Substitutions in an antibody Fv against a 2Fe-2S ferredoxin-type domain-containing protein

Target, a 2Fe-2S ferredoxin-type domain-containing protein from Gammaproteobacteria: MITLTFVQPDDSRREIQAPLGANLMEVAVANGVDGILADCGGNLVCGTCHVVVPEAFQALLPEQSEMERDMLECVPHPQPNTRLCCQITLQAAHDGLELRVPLAQR

Starting Fv, with its heavy chain (HC) and light chain (LC) each numbered sequentially: VH: EVKLEESGGGLVQPGGSMKLSCAASGFDSSILKFDWVRQSPEKGLEWVAEIRTKTRNYAIHYAESVKGRFTVSRDDSKSSVYLQMNSLRAEDTGIYYCSGQVNVYWGQGTLVTVSA VL: QVVLTQSPGIMSASPGEKVTITCSASSSDIEIYWFQQKPGTSPKLWIYSTSNLVSGVPARFRGSGSGTSYSLTISRMEAEDAATYYCQQRGDSSVTFGGGTKLEIK

A model of the two together, with the target as the first chain:
């Protein structure tokens, strides 16, 4: 099990426990994280599971595919530090990961 | 850019005490867990201690070789991590690194020499 | 406490040669991290959670293994790969390093 924190736009924090190997989007949805919509269910045809990842964690995330980069350019407020939750498989190195939920998914 | 800078090393006699500091900059260090790792020619890299974040209640773990003698702490308002070392032994000699988030980030290290 | 034994302690390789460095553990069900260190510098995390390359690590590197046997492989040695490599195990309350493998260019 690892601990994740989702930080809402109002700075409220939600701590969630997740098993190793879990999909980050599925963990967020299963725990009812507000602002993670996951319209396409992780099929990389929407951006509604995007989050802002602090620079401090970027080295431990998988490389973005061209499809992920293209999709992230279509979110309401594109930023260089965004990732799609559905593209992240949780590992021990991600323990303590803090993820900021953007103001809007659509 | 993430930066870690250790300070406080030097020469100390066996049985003495010393406090190391690690200053973090370029990011919000309060969201990261930190380790102290030391290095010597005899033992190579050796993990010393870990301190977790506030959301993990600042949980602390020590290597058996230092348990009871070393105390790790952090002050998030100062973006700093500390290692208080007591009852120092010759085998504690080495370069001490401050390291963040499963050893992704490393400082340049500070030399601690324990010698009579 | 998990003991990690690296082999070999020192090796040389010519440019283009395949390199394999091994890390044997006294216990199973562990995750292995690999670090690269060049003289006069701090260690760098190179591979995390057994097989994941840190962002920016060249694709010629590979981590693999399971149980008590793990390896770091370079498909084609390059001069810049000459360094000391350490394996590391992270447990619930302890972390251990292997003794290191010094890799030299011929």
């Amino acid at each position: 099990m690892i601990t994740l924190t989702f930080v809402q736009p109002d700075d409220s924090r939600r701590e969630i426990q997740a098993p190793l190997g879990a999909n980050l989007m599925e963990v967020a949805v299963a725990n009812g994280v507000d602002g993670i919509l996951a319209d396409c269910g992780g099929n990389l045809v929407c951006g509604t599971c995007h989050v802002v990842v602090p620079e401090a964690f970027q080295a431990l995330l998988p490389e973005q595919s061209e499809m992920e980069r293209d999709m992230l350019e279509c979110v309401p407020h594109p930023q260089p530090n965004t990732r799609l939750c559905c593209q992240i498989t949780l590992q021990a190195a991600h323990d303590g990961l803090e993820l900021r939920v953007p103001l809007a998914q659509r | 850019e993430v930066k870690l800078e250790e300070s406080g090393g030097g020469l100390v006699q066996p049985g003495g005490s010393m406090k190391l500091s690690c200053a973090a900059s370029g990011f919000d260090s309060s969201i990261l867990k930190f380790d102290w790792v030391r290095q010597s020619p005899e033992k190579g890299l050796e993990w010393v201690a870990e301190i977790r974040t506030k959301t993990r209640n600042y949980a602390i773990h020590y290597a058996e070789s230092v348990k009871g003698r070393f105390t790790v702490s952090r002050d998030d308002s100062k973006s700093s991590v500390y290692l208080q070392m007591n009852s120092l032994r010759a085998e504690d000699t080495g370069i001490y690194y401050c390291s963040g988030q499963v050893n992704v980030y490393w400082g340049q290290g500070t030399l601690v020499t324990v010698s009579a | 406490q998990v003991v990690l034994t690296q082999s070999p302690g020192i090796m040389s390789a010519s440019p283009g040669e395949k390199v394999t460095i091994t890390c044997s553990a006294s216990s199973s069900d562990i995750e292995i991290y690999w670090f690269q260190q060049k003289p006069g510098t701090s260690p760098k995390l190179w591979i995390y959670s057994t097989s994941n390359l840190v962002s920016g690590v060249p694709a010629r590197f590979r981590g693999s293994g399971s149980g008590t046997s793990y390896s770091l492989t370079i498909s084609r040695m390059e001069a810049e790969d000459a360094a000391t490599y350490y394996c590391q195990q992270r447990g619930d309350s302890s972390v251990t390093f292997g003794g290191g493998t010094k890799l030299e260019i011929k």

All complexes described here were modeled, and every binding outcome is a prediction drawn from those models rather than a measurement.

Candidate 1. LC S49L was predicted to diminish binding relative to the starting design, which remained the parent. In CDR-L2, LC Ser49 had rested against target Gln91. With leucine there, the complex could not be modeled reliably, so the new contacts were unknown. A branched, hydrophobic side chain may have been too bulky beside this polar loop residue.

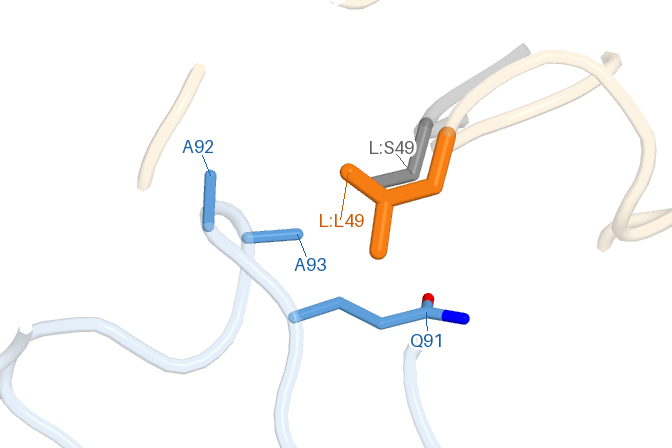
LC S49L laid onto the parent's pose near target Gln91, Ala92 and Ala93, with the old side chain gray, the new one orange and target residues blue. Here and below, any dashes link polar atoms that lie close in one sampled model; the text follows the consensus of the predictions, so the two can differ.

Candidate 2. LC S49M was also expected to hurt, and the serine stayed. Again no dependable binding mode emerged. Methionine is unbranched and more flexible than leucine, so the two results suggested that the spot beside target Gln91 preferred something small or polar, whatever the shape of the larger group.

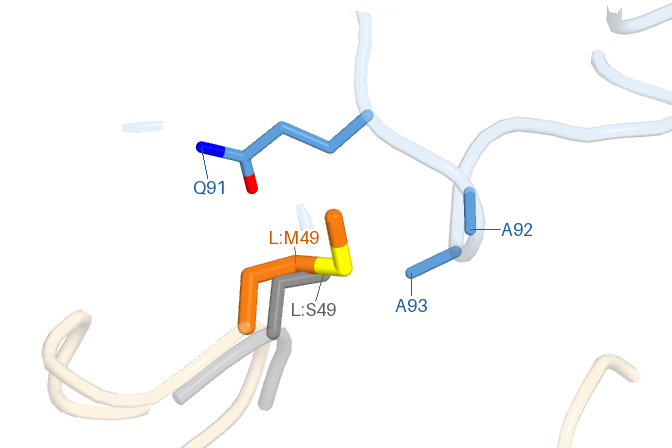
LC S49M superimposed on the parent's pose, with target Gln91, Ala92 and Ala93.

Candidate 3. HC Y105H was superior by the score and became the parent. In CDR-H3, HC Tyr105 had hydrogen-bonded to the backbone of target Glu55 and Ala56 while lying against Ala56. Histidine kept both interactions with Ala56 but gave up the bond to Glu55, and HC Thr55 gained contact with target Glu15. The smaller polar ring may have fitted this helix better, though the contacts alone did not establish why.

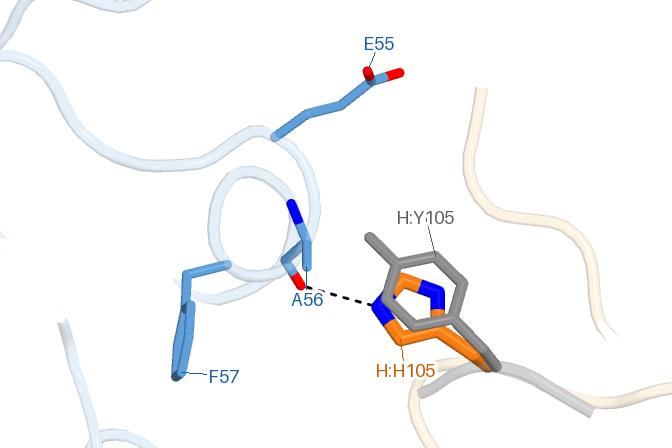
HC Y105H beside target Glu55, Ala56 and Phe57.

Candidate 4. HC L32I was predicted to boost binding and was carried forward. HC Leu32, in CDR-H1, had touched target Ala56 and Phe57, whereas isoleucine touched only Phe57. HC Phe27 picked up Ala56, HC Val2 moved from target Ala56 to Glu55, and LC Tyr48 gained packing on target Ala93. HC Thr55 lost its packing on target Glu15. Moving the side-chain branch nearer the backbone perhaps let neighboring residues settle better around the hydrophobic patch.

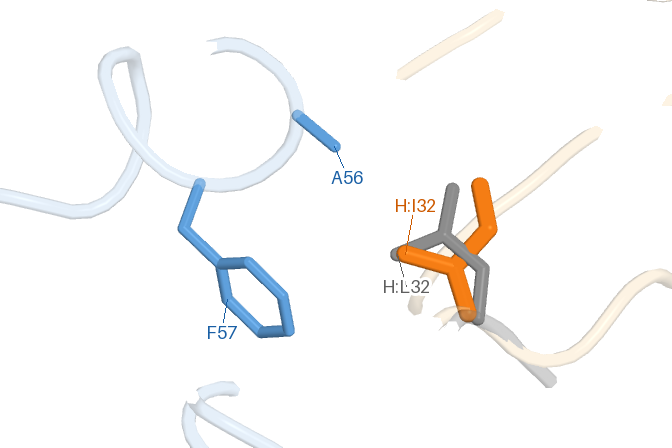
HC L32I with target Ala56 and Phe57.

Candidate 5. LC Y33H was predicted to be very harmful and was dropped. LC Tyr33, in CDR-L1, had only grazed target Ala92 and Ala93, and histidine made no lasting contact. HC Val2 gained a backbone hydrogen bond to target Glu55, but LC Ser49 lost target Gln91 and LC Ser55 lost a hydrogen bond to target Glu63. The tyrosine may therefore have helped position the neighboring CDR-L2.

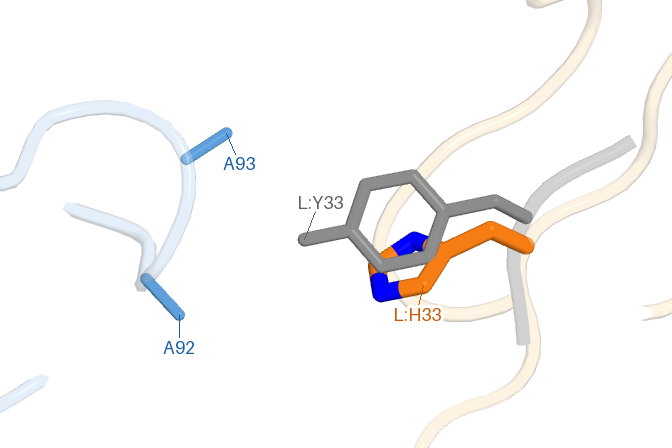
LC Y33H near target Ala92 and Ala93.

Candidate 6. HC Q101K was far inferior by the score, leaving the parent unchanged. HC Gln101, in CDR-H3, had packed against target Phe57 and hydrogen-bonded to the backbone of target Ala93 and Asp95. The lysine variant gave no trustworthy complex. A neutral amide can both donate and accept hydrogen bonds, whereas lysine only donates and would probably have placed a charge against a hydrophobic surface.

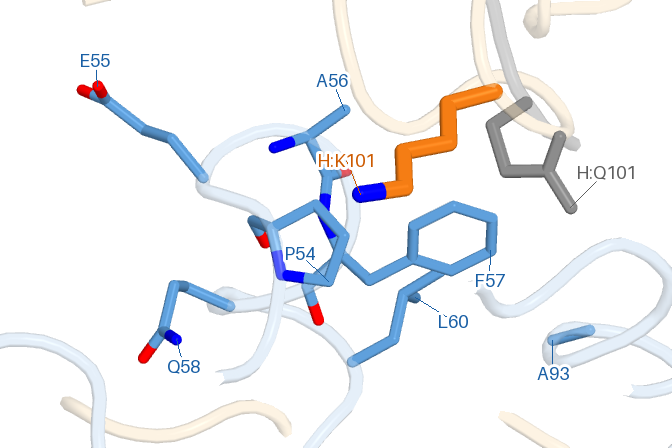
HC Q101K overlaid on the parent's pose, among target residues including Ala56, Phe57, Leu60 and Ala93.

Candidate 7. HC I31R was expected to hurt considerably and was not kept. HC Ile31, in CDR-H1, had covered target Pro54, Phe57 and Glu98. Arginine retained only Glu98, forming a salt bridge with it, and came close to the like charge of target Arg13. An unfavorable approach of HC Asp28 to target Glu98 disappeared. Those electrostatic gains apparently could not pay for the lost hydrophobic packing and the new repulsion.

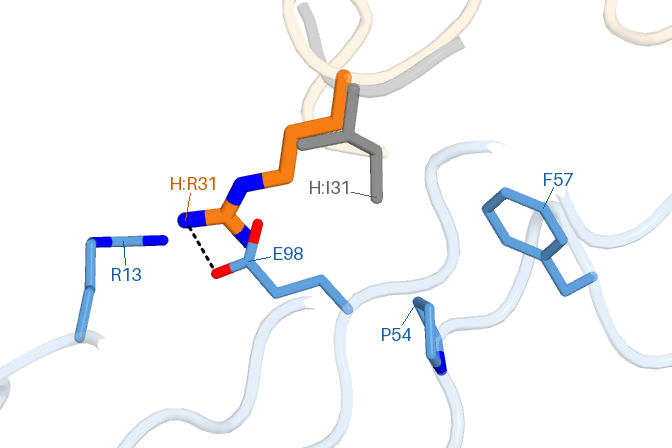
HC I31R with target Arg13, Pro54, Phe57 and Glu98.

Candidate 8. HC N103S was predicted to be helpful, and it joined the parent. Neither asparagine nor serine at this CDR-H3 position touched the target consistently, and the only change in contacts was the loss of a backbone hydrogen bond from HC Glu1 to target Glu55. The contacts did not explain the gain, although an effect on loop shape was possible.

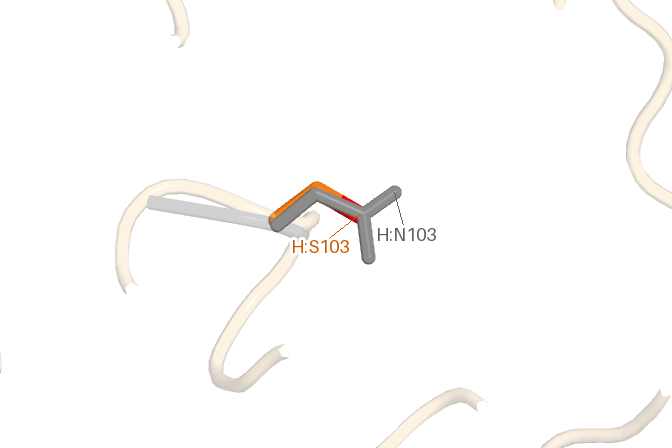
HC N103S, with no target residue close enough to be drawn.

Candidate 9. LC Y33N was predicted to diminish binding sharply, so the tyrosine was retained. Like histidine, asparagine lost the light touch on target Ala92 and Ala93. HC Glu1 regained its backbone bond to target Glu55, to no evident benefit. With both smaller polar replacements faring badly, the large aromatic ring seemed to matter more than its sparse contacts implied.

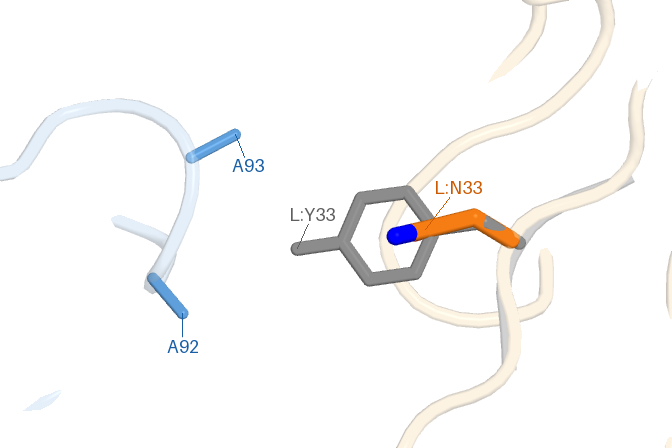
LC Y33N and the nearby target Ala92 and Ala93.

Candidate 10. LC S55N was predicted to be harmless but offered no clear advantage, and the parent stood. Both serine and asparagine at this CDR-L2 position lay against target Ala59 and made a backbone-to-backbone hydrogen bond with it. That bond needs no particular side chain, which probably explained the tolerance.

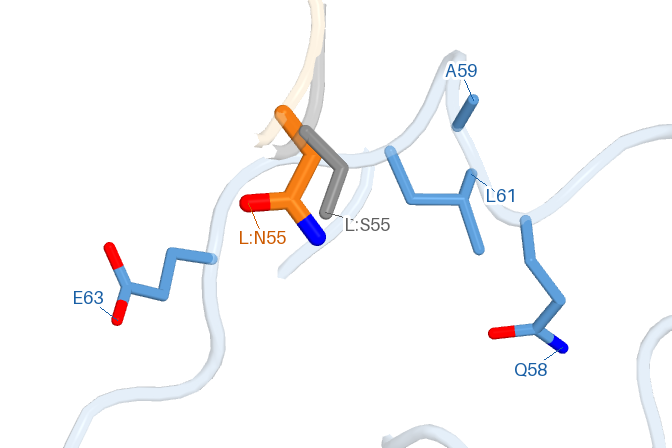
LC S55N alongside target Gln58, Ala59, Leu61 and Glu63.

Candidate 11. LC Y48K was expected to hurt badly and was discarded. Although a framework residue, LC Tyr48 had packed against target Leu60 and Ala93 and hydrogen-bonded to the Leu60 backbone. With lysine, the placement of the Fv became uncertain. A flexible, charged chain was presumably a poor stand-in for a flat ring that combined nonpolar packing with a well-placed hydroxyl.

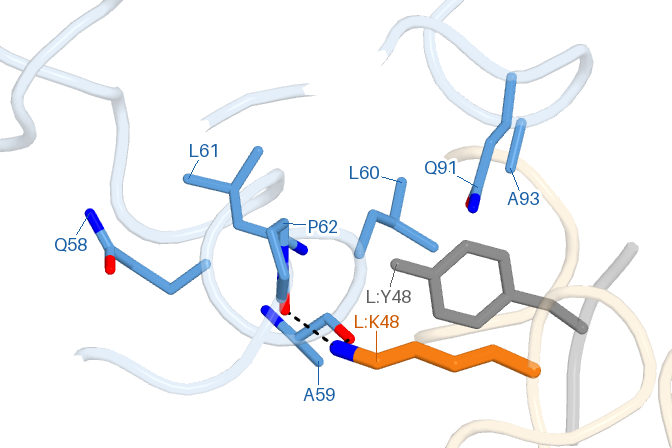
LC Y48K placed on the parent's pose, with target residues including Ala59, Leu60, Gln91 and Ala93.

Candidate 12. HC R56K was about level with the parent by the score and was not adopted. In CDR-H2, HC Arg56 had formed a salt bridge with target Asp95. Lysine preserved it and added a hydrogen bond to target Thr3, while HC Glu1 gained a backbone bond to target Glu55. Either positive side chain appeared adequate, and the extra bonds brought no predicted benefit.

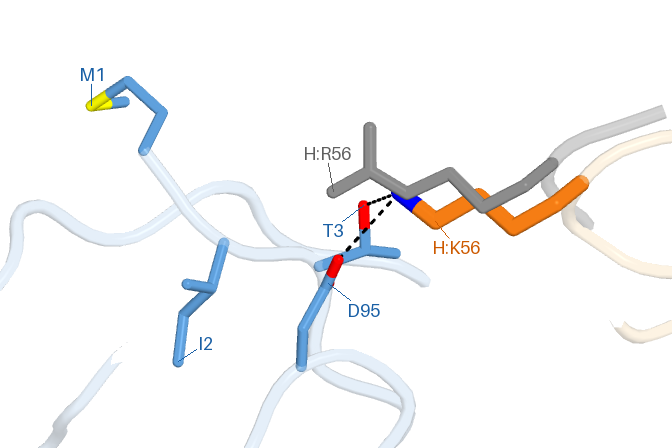
HC R56K near target Met1, Ile2, Thr3 and Asp95.

Candidate 13. LC Y48N proved far inferior by the score, and the parent again kept its tyrosine. As with lysine, no reliable complex was obtained. Asparagine is neutral, so added charge could not account for both results. The common factor was more likely loss of the ring on target Leu60 and Ala93, together with its hydrogen bond to the Leu60 backbone.

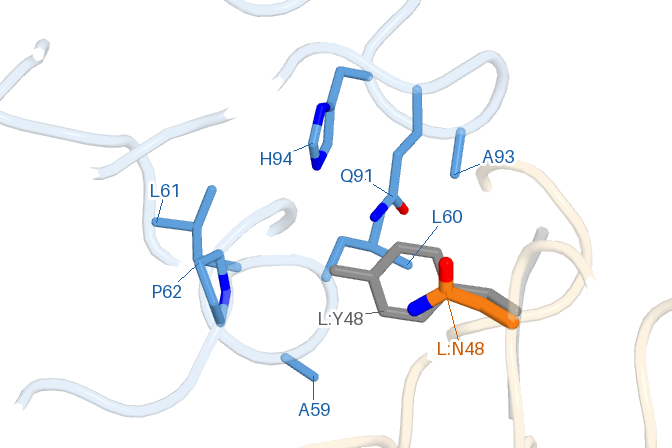
LC Y48N superimposed on the parent's pose, near target residues including Leu60, Gln91, Ala93 and His94.

Candidate 14. HC K33Y/T55N was predicted to boost binding, and both substitutions entered the parent. HC position 33, in CDR-H1, had no persistent target contact as either lysine or tyrosine. In CDR-H2, HC Thr55 had brushed target Glu15, and asparagine brushed both Thr3 and Glu15. HC Arg52 recovered a salt bridge with target Asp95 that had been present in the starting design. That may have contributed, but neither substitution was tried alone, so neither could be credited.

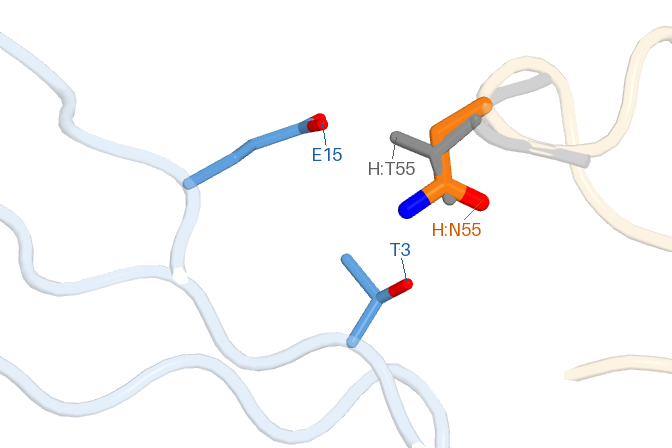
HC T55N with target Thr3 and Glu15.

Candidate 15. LC E31K was predicted to be strongly harmful and was set aside. LC Glu31, in CDR-L1, had made only marginal contact with target Leu20, Gln91 and Ala92, and lysine held none of it steadily. No salt bridge to the target was lost, so the contacts hardly explained the size of the effect. The charge reversal may have disturbed the loop itself.

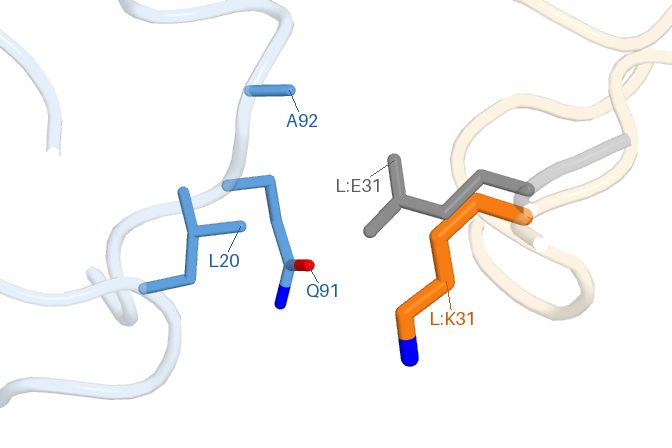
LC E31K near target Leu20, Gln91 and Ala92.

Candidate 16. HC Q101N was expected to hurt greatly, and the glutamine stayed. Asparagine still touched target Phe57, but it bonded to the backbone of target Ala56 instead of Ala93 and Asp95. Packing was also lost between HC Val2 and target Glu55, HC Phe27 and target Ala56, and HC Ile31 and target Phe57. Taken with the lysine result, this suggested that the site needed both an amide and glutamine's reach, which is one methylene longer than asparagine's.

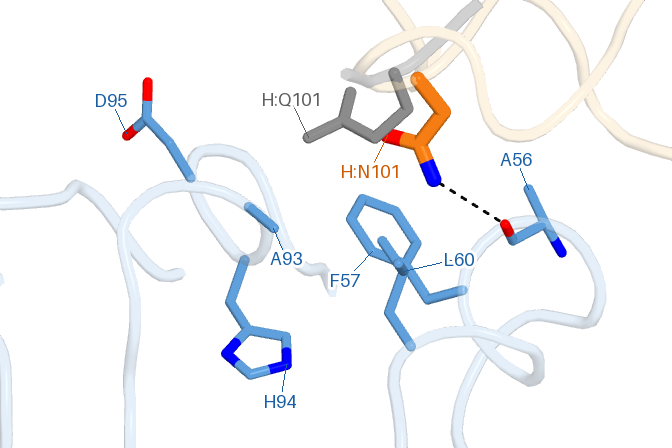
HC Q101N among target Ala56, Phe57, Leu60, Ala93, His94 and Asp95.

Candidate 17. HC V104W was predicted to diminish binding severely and was not carried forward. HC Val104, in CDR-H3, had sat against target Leu60, and the tryptophan variant could not be positioned with confidence. Both side chains are largely nonpolar, so the likelier problem was size, with the indole crowding a space that valine already filled.

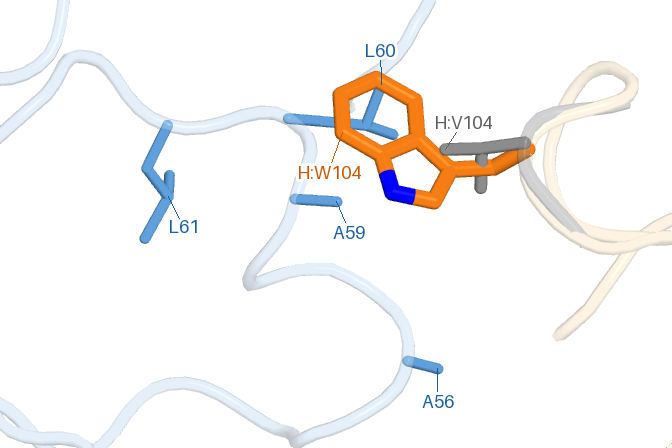
HC V104W overlaid on the parent's pose, with target Ala56, Ala59, Leu60 and Leu61.

The best design overall was candidate 14, carrying HC L32I/K33Y/T55N/N103S/Y105H and an unchanged LC. It was far superior to the starting design by the score, and its interface was modeled with confidence.

Final sequence: VH: EVKLEESGGGLVQPGGSMKLSCAASGFDSSIIYFDWVRQSPEKGLEWVAEIRTKNRNYAIHYAESVKGRFTVSRDDSKSSVYLQMNSLRAEDTGIYYCSGQVSVHWGQGTLVTVSA VL: QVVLTQSPGIMSASPGEKVTITCSASSSDIEIYWFQQKPGTSPKLWIYSTSNLVSGVPARFRGSGSGTSYSLTISRMEAEDAATYYCQQRGDSSVTFGGGTKLEIK

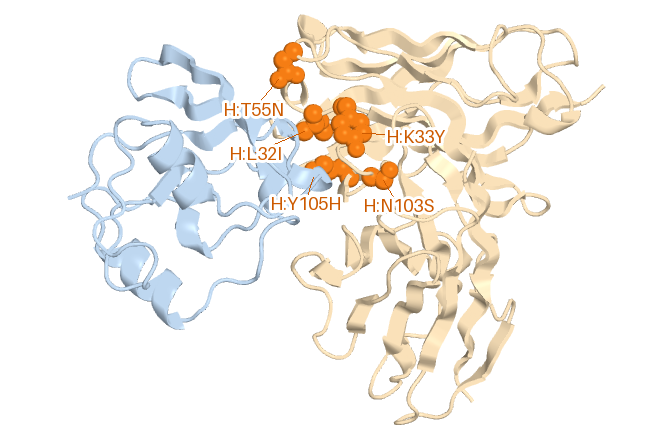
The whole final complex, with the target pale blue, the binder pale orange and side chains that differ from the start shown as orange spheres.

For this target, the predictions favored compact hydrophobic side chains over the patch formed by target Pro54, Ala56, Phe57, Leu60 and Ala93. HC Ile31 and Ile32 covered Phe57, HC Val102 and Val104 met Leu60, and HC Phe27 lay on Ala56. They also favored residues that combined packing with hydrogen bonds to the target backbone: glutamine at HC 101 for Ala93 and Asp95, tyrosine at LC 48 for Leu60, and histidine at HC 105 for Ala56.

Around that core, the favored design set positive side chains at HC 52 and 56 against target Asp95, with arginine or lysine serving at HC 56. Serine suited LC 49 beside target Gln91, while LC 55 accepted serine or asparagine. LC Tyr33 and Glu31 were worth preserving despite their faint contacts, and HC Ser103 and the HC Tyr33/Asn55 pair were favored with little direct contact.

The predictions argued against positive charge at HC 31, HC 101, LC 31 or LC 48, extra bulk at LC 49 or HC 104, a shorter amide at HC 101, and smaller polar replacements for LC Tyr33 or Tyr48.